# Reshaping a minibinder against Vibrio flavodoxin

Target, flavodoxin from Vibrio (possibly a single domain): MTIQNDQILNLVTRKNAWLSSQVDVEFPTKESIAGRELYRASQSNKSYSEEKASDFEAVADELYIVDFHRLTICFAMLCAKHWESESDQALMIEFLTQIILEPDFPIIIAFKNGEPVGCALSTLHNNEILISDIYLEDFTSEKYINLVQQLINFISNNFDAEKYYVEHHNFHTQG

Starting 65-residue minibinder: SSGMSAEEKEEFLNELEELYEQTLERLRELEEEAKENGDRELLKEISQVRNAFRRAFRRIIIELL

Predicted complex (target, then binder):
Amino acid sequence: MTIQNDQILNLVTRKNAWLSSQVDVEFPTKESIAGRELYRASQSNKSYSEEKASDFEAVADELYIVDFHRLTICFAMLCAKHWESESDQALMIEFLTQIILEPDFPIIIAFKNGEPVGCALSTLHNNEILISDIYLEDFTSEKYINLVQQLINFISNNFDAEKYYVEHHNFHTQG
Amino acid sequence: SSGMSAEEKEEFLNELEELYEQTLERLRELEEEAKENGDRELLKEISQVRNAFRRAFRRIIIELL
């Protein structure tokens, strides 16, 4: 899919710039820089959709906006599972735990029976939202579609948004 | 495990999070002072302490999650 939607491109650019900036400090760890490079390399394998709110079967019993560093660590651990090797996962965790929380980029953890089962990153701009970096434990296409709608529902109740865009990780590209 | 109840564990995690934030704030203040004084060697040493502290906190949290 060619990104023909200027709003999607703008939101993706904002998200990637924000994440990259998290290691633009005076003395970054070399592992966090390497993790940033792994994250950047993964961006070529994304697809995008515009979504509208619809009915869903809840995948999680609680969605929570991250407000403590220990939940940022939880997000990093979930996202790192997209990488197969333990060494790559460790680099990704080092990178993502550099995140300093900001209101325009809310992180969401999905819980079921008190256990984290999924996560997402949001990028908010001009009443438009990009939902990205989605991870789901025990993935199926049906559960993923429901999680995306559950996330949209949650975000619509917490933020003033008119349009929802979703960044998918290889979800639609295997044939 | 250590025999902690879920409530004792949550209280410990909250106390640990507060200590983490207080420590990082203090380190940030010392970094600002070192930067204002042009003391690049001290700034680098403080940054190394901060990085080590953040990693230790992360390891403790991962074991408790």

The binder laid two helices across the target. Helix 1 faced the target's Phe68, His69 and Arg70. Helix 2 ran from a target loop carrying Glu26, Phe27 and Thr29, past the target's acidic Glu31 and Glu94, to its nonpolar Ile73 and Met77.

All structures and outcomes here came from computation, with none measured in an experiment. Each variant introduced swaps into the best binder so far, the incumbent, and was compared with it. Swapped residues always belonged to the binder, and their contact partners to the target.

## Helix 1 and the target's Arg70

The first variant combined Leu13Tyr, Glu17Trp and Arg55Asn. Leu13 had rested against Arg70. Glu17 had lain against Phe68 and His69, hydrogen-bonded to the backbone of His69 and Arg70, and formed a salt bridge with Arg70. Arg55 had touched Thr29 and paired with Glu31 and Glu94.

The predicted effect was strongly negative. No reliable bound arrangement emerged. Tryptophan cannot accept hydrogen bonds as a carboxylate does, and asparagine cannot form salt bridges, so either loss may have contributed.

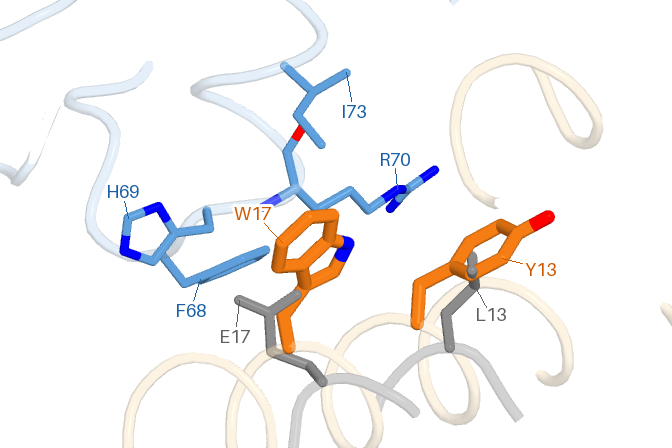
Glu17Trp and Leu13Tyr, with old side chains gray and new ones orange, beside the target's Phe68, His69, Arg70 and Ile73 in blue. These views use one predicted model apiece and draw its polar contacts as dashes; the text counts only contacts that most of the models share.

Asn14Trp and Glu17Tyr replaced an amide hydrogen-bonded to Arg70 and the same backbone-binding glutamate. Again the effect was predicted to be strongly negative. The binder could not be placed with confidence, perhaps because large rings fitted poorly where smaller polar groups had bonded.

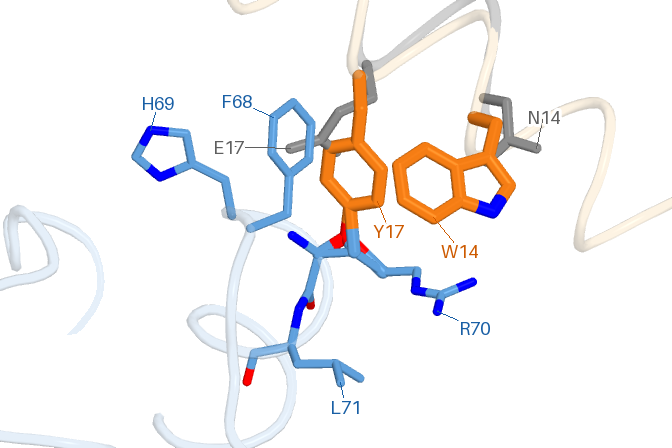
Glu17Tyr and Asn14Trp near the target's Phe68, His69, Arg70 and Leu71.

## The target's Ile73 and its surroundings

Arg58Val came with Ile62Leu. Arg58 had contacted Ile73 and Thr97, with a hydrogen bond to the latter and a salt bridge to Glu94, while Ile62 had touched Met77. The predicted effect was positive, and this variant became the incumbent.

Val58 kept the packing against Ile73 and Thr97 without the polar bonds, and Leu62 reached Ile73 and Ile93 as well as Met77. Elsewhere in the binder, Glu21 replaced Tyr20 in hydrogen-bonding to His69, and Arg54 lost its bond to the Thr97 backbone. A better nonpolar fit plausibly outweighed the losses, though neither swap was tested alone.

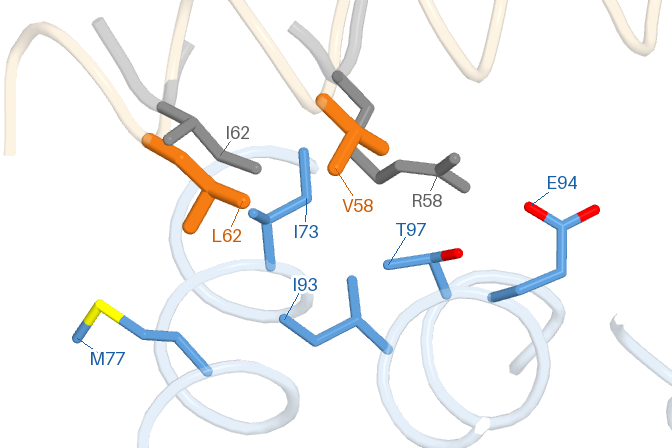
Arg58Val and Ile62Leu among the target's Ile73, Met77, Ile93, Glu94 and Thr97.

Next came Glu17Phe, Arg54His and Val58Ser. Glu17 had still held the target backbone, Arg54 had hydrogen-bonded to Gln98, and Val58 had covered Ile73 and Thr97. Together they had a strongly negative predicted effect. With no dependable pose, the cause remained uncertain, but both a backbone-binding carboxylate and a nonpolar side chain were gone.

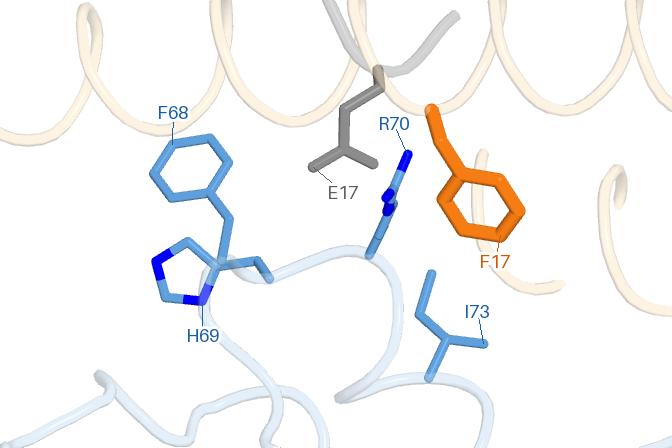
Glu17Phe beside the target's Phe68, His69, Arg70 and Ile73.

Glu10Gln and Ser47Thr altered opposite ends of the site. Glu10 had formed a salt bridge with Arg70, and Ser47 had touched Phe27 and hydrogen-bonded to its backbone. The effect was negative in the prediction. Gln10 only grazed Arg70, while Thr47 stayed against Phe27 without the hydrogen bond. Losing that bond may have mattered in this incumbent, although its cost could not be separated from that of the salt bridge.

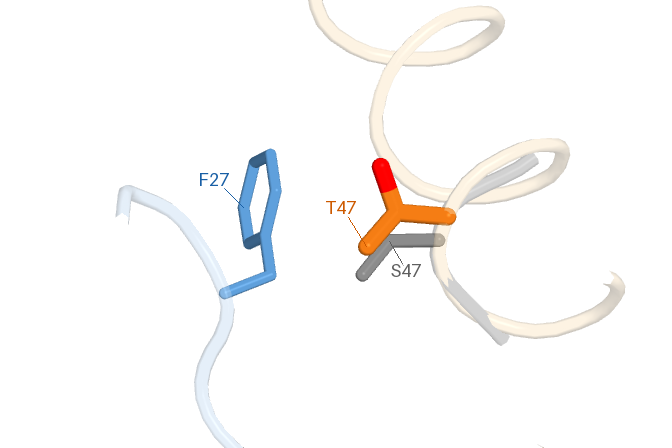
Ser47Thr next to the target's Phe27.

Val58Ala and Leu62Ile changed the pair that had covered Ile73, Met77, Ile93 and Thr97. A large negative effect was predicted. Ala58 no longer reached Thr97, and Ile62 lost Ile93. This suggested that side-chain length and branching mattered here, beyond simply being hydrophobic.

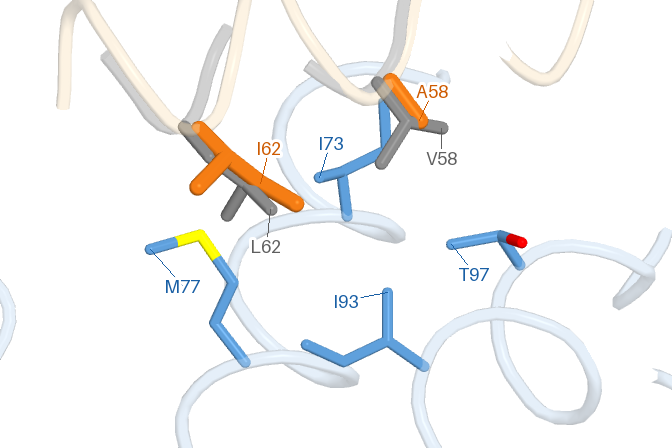
Leu62Ile and Val58Ala with the target's Ile73, Met77, Ile93 and Thr97.

## The target's Phe27 loop and the His69 face

Leu24Thr, Glu36Ala and Asn51His were tried together. Leu24 had brushed His69, Glu36 had made no lasting contact, and Asn51 had leaned on Thr29. Their predicted effect was positive, and all three were carried forward.

His51 kept Thr29 and added a hydrogen bond to the Phe27 backbone, while Thr24 and Ala36 had no steady partners. The binder's Arg54 traded its bond to Gln98 for a salt bridge with Glu94. A firmer hold on the loop was a plausible explanation, but alanine's preference for helices could also have helped.

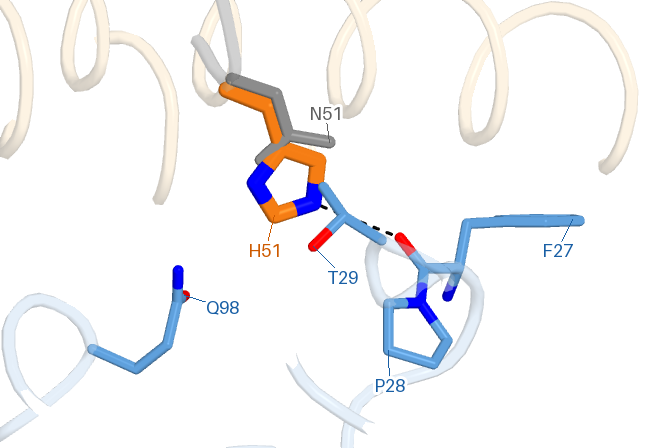
Asn51His near the target's Phe27, Pro28, Thr29 and Gln98.

Another variant carried Arg28Phe, Lys44Arg and Ile61Val. Arg28 had touched Ile100, Lys44 had lain along Phe27, and Ile61 had met Arg70 and Ile73. The prediction showed a positive effect, making this the new incumbent. Each replacement kept the same partners, so the contacts did not explain the gain.

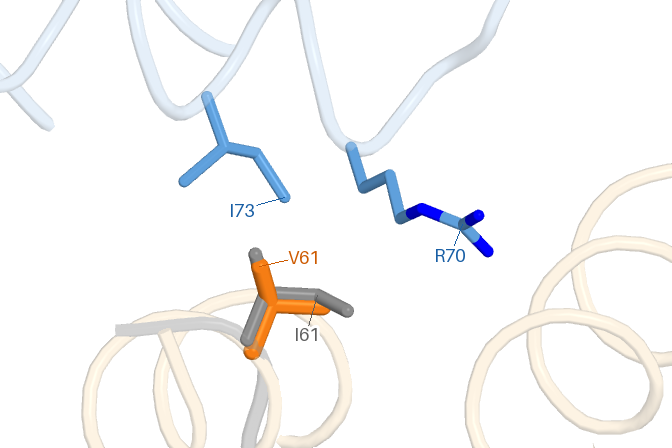
Ile61Val beside the target's Arg70 and Ile73.

Glu17Gly, Ser47Asp and Arg55Leu replaced, respectively, the glutamate bonded to the backbone of His69 and Arg70, a serine against Phe27, and the arginine bridging Glu31 and Glu94. The predicted effect proved strongly negative. No trustworthy complex was obtained, possibly because both helices lost polar anchors and glycine tends to loosen a helix.

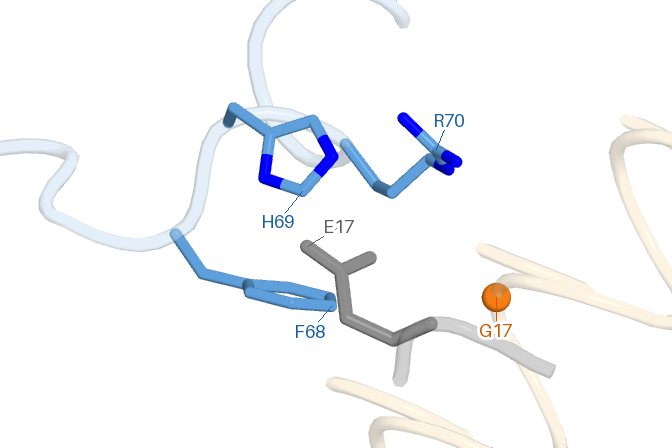
Glu17Gly opposite the target's Phe68, His69 and Arg70.

Phe28His, Arg44Lys and Phe57Lys followed. Phe28 had contacted Ile100, Arg44 had touched Phe27, and Phe57 had sat against His69 and Ile73. The predicted effect was roughly neutral, and the incumbent stayed. His28 lost Ile100 and Lys44 kept Phe27. Lys57 retained Ile73 and hydrogen-bonded to His69, so its long chain and polar tip may have stood in for the ring.

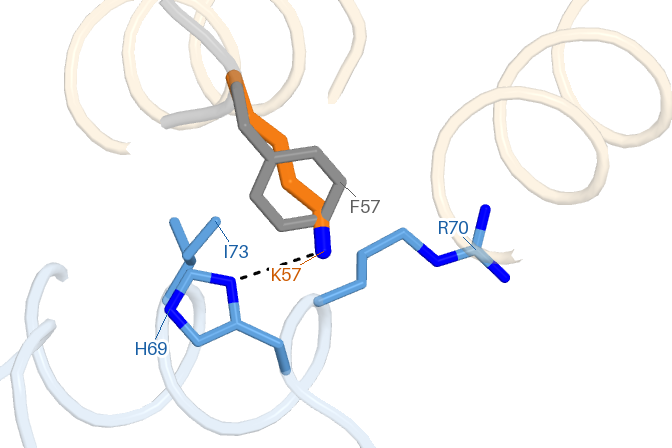
Phe57Lys with the target's His69, Arg70 and Ile73.

Glu17His, Phe57Met and Val61Asp converged on one area. Glu17 had gripped the target backbone, Phe57 had covered His69 and Ile73, and Val61 had touched Arg70 and Ile73. Here the predicted effect was heavily negative. His17 touched Arg70 without the backbone bonds, and Met57 and Asp61 made only glancing contacts. Lost hydrogen bonds, thinner packing and a charge beside the target's nonpolar Ile73 were all plausible causes.

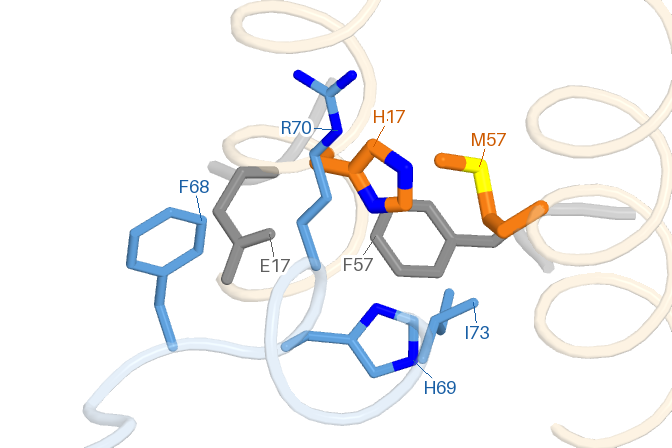
Glu17His and Phe57Met near the target's Phe68, His69, Arg70 and Ile73.

## Charged residues around the site

Asn14His was paired with Arg54Glu. Asn14 had hydrogen-bonded to Arg70, and in this incumbent Arg54 had both bridged to Glu94 and bonded to Gln98. The pair's predicted effect was strongly negative. His14 had no stable partner, and Glu54 bonded to His69 instead. The reversed charge probably disfavored the target's Glu94, though the loss at binder position 14 may have shared the blame.

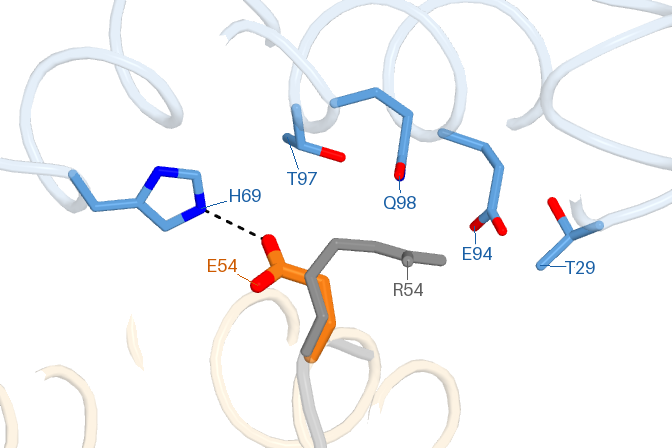
Arg54Glu among the target's Thr29, His69, Glu94, Thr97 and Gln98.

Among Ala6Pro, Arg26Glu and Leu43Phe, only the last replaced a steady contact, Leu43 having rested on the target's Glu26 and Phe27. The effect was predicted to be large and negative. Phe43 kept both partners, and the other two still had none. The binder's Leu13 lost a backbone hydrogen bond to Arg70, but other polar bonds appeared, leaving no clear explanation in the contacts.

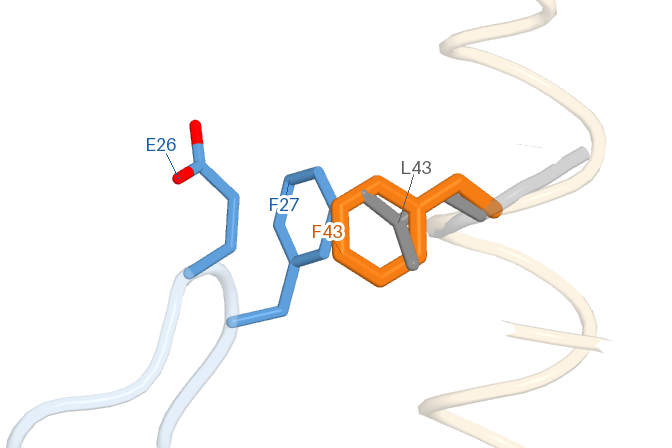
Leu43Phe beside the target's Glu26 and Phe27.

Ser5Thr, Glu10Arg and Ser47Thr changed a loop residue without a steady partner, the glutamate paired with Arg70, and the serine against Phe27. The predicted effect was about neutral, so the incumbent remained. Arg10 lost hold of the target, Thr47 kept Phe27, and the binder's Leu62 regained Ile93. The salt bridge thus appeared dispensable. Threonine was perhaps tolerated now because the binder's His51, rather than Ser47, supplied the bond to the Phe27 backbone.

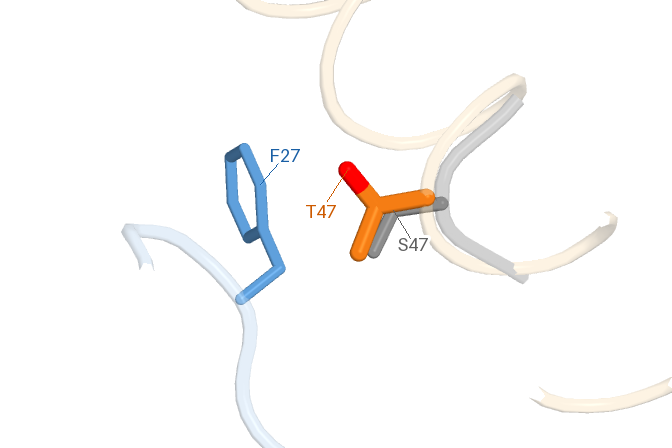
Ser47Thr alongside the target's Phe27.

Phe53Asn, Arg55Glu and Arg59Ala all lay on helix 2. Arg55 had paired with Glu31 and Glu94, whereas the other two had lacked lasting contacts. A strongly negative effect was predicted. Glu55 sat close to the like-charged Glu94, making repulsion in place of two salt bridges a likely cause. The other swaps could also have disturbed the binder itself.

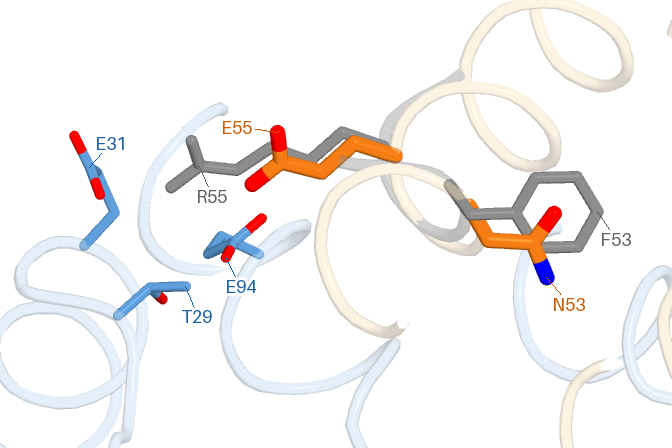
Arg55Glu and Phe53Asn with the target's Thr29, Glu31 and Glu94.

Asn14His, Glu17Val and Arg44Gly replaced the amide bonded to Arg70, the glutamate holding the target backbone, and the arginine lying on Phe27. Their predicted effect was sharply negative. The binder's placement became uncertain, plausibly through lost hydrogen bonds on helix 1 and added flexibility in helix 2.

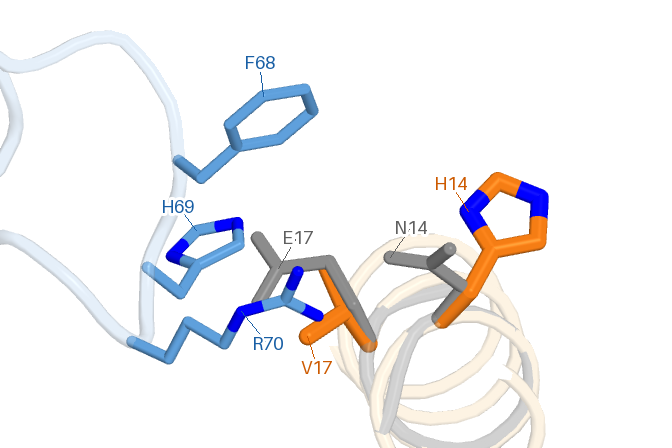
Glu17Val and Asn14His, laid onto the incumbent's pose, near the target's Phe68, His69 and Arg70.

## The whole interface

The best design carried Leu24Thr, Arg28Phe, Glu36Ala, Lys44Arg, Asn51His, Arg58Val, Ile61Val and Ile62Leu. Relative to the start, their combined predicted effect was strongly positive, and the interface was modelled with confidence.

Its sequence: SSGMSAEEKEEFLNELEELYEQTTERLFELEEEAKANGDRELLREISQVRHAFRRAFVRIVLELL

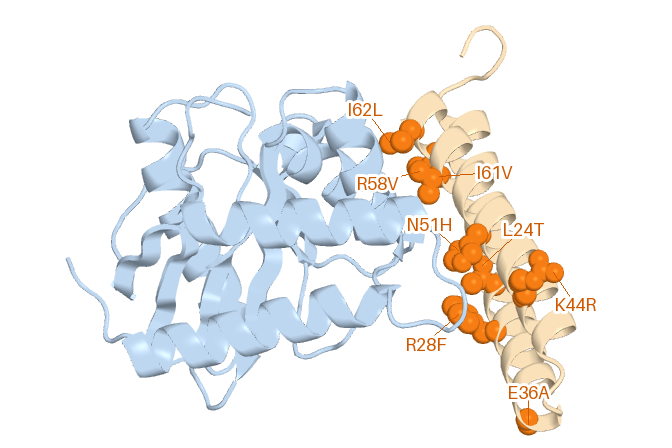
The whole final complex, with the target pale blue, the binder pale orange and side chains that differ from the start as orange spheres.

On binder helix 1, the predictions favored glutamate at 17 to hold the backbone of the target's His69 and Arg70, supported by Leu13 and Asn14. Every variant replacing Glu17 fared far worse, although each carried other swaps too. On helix 2, they favored positive charges at 54 and 55 facing the target's acidic residues, and valines at 58 and 61 with leucine at 62 over the target's Ile73 patch. At the target's Phe27 loop, they favored a backbone hydrogen bond, supplied by the binder's His51.

Binder positions 10, 28, 44 and 57 appeared to allow some variety. The predictions disfavored combinations that put acids at 54, 55 or 61, shrank 58 to alanine or serine, or placed rings at 13, 14, 17 or 43.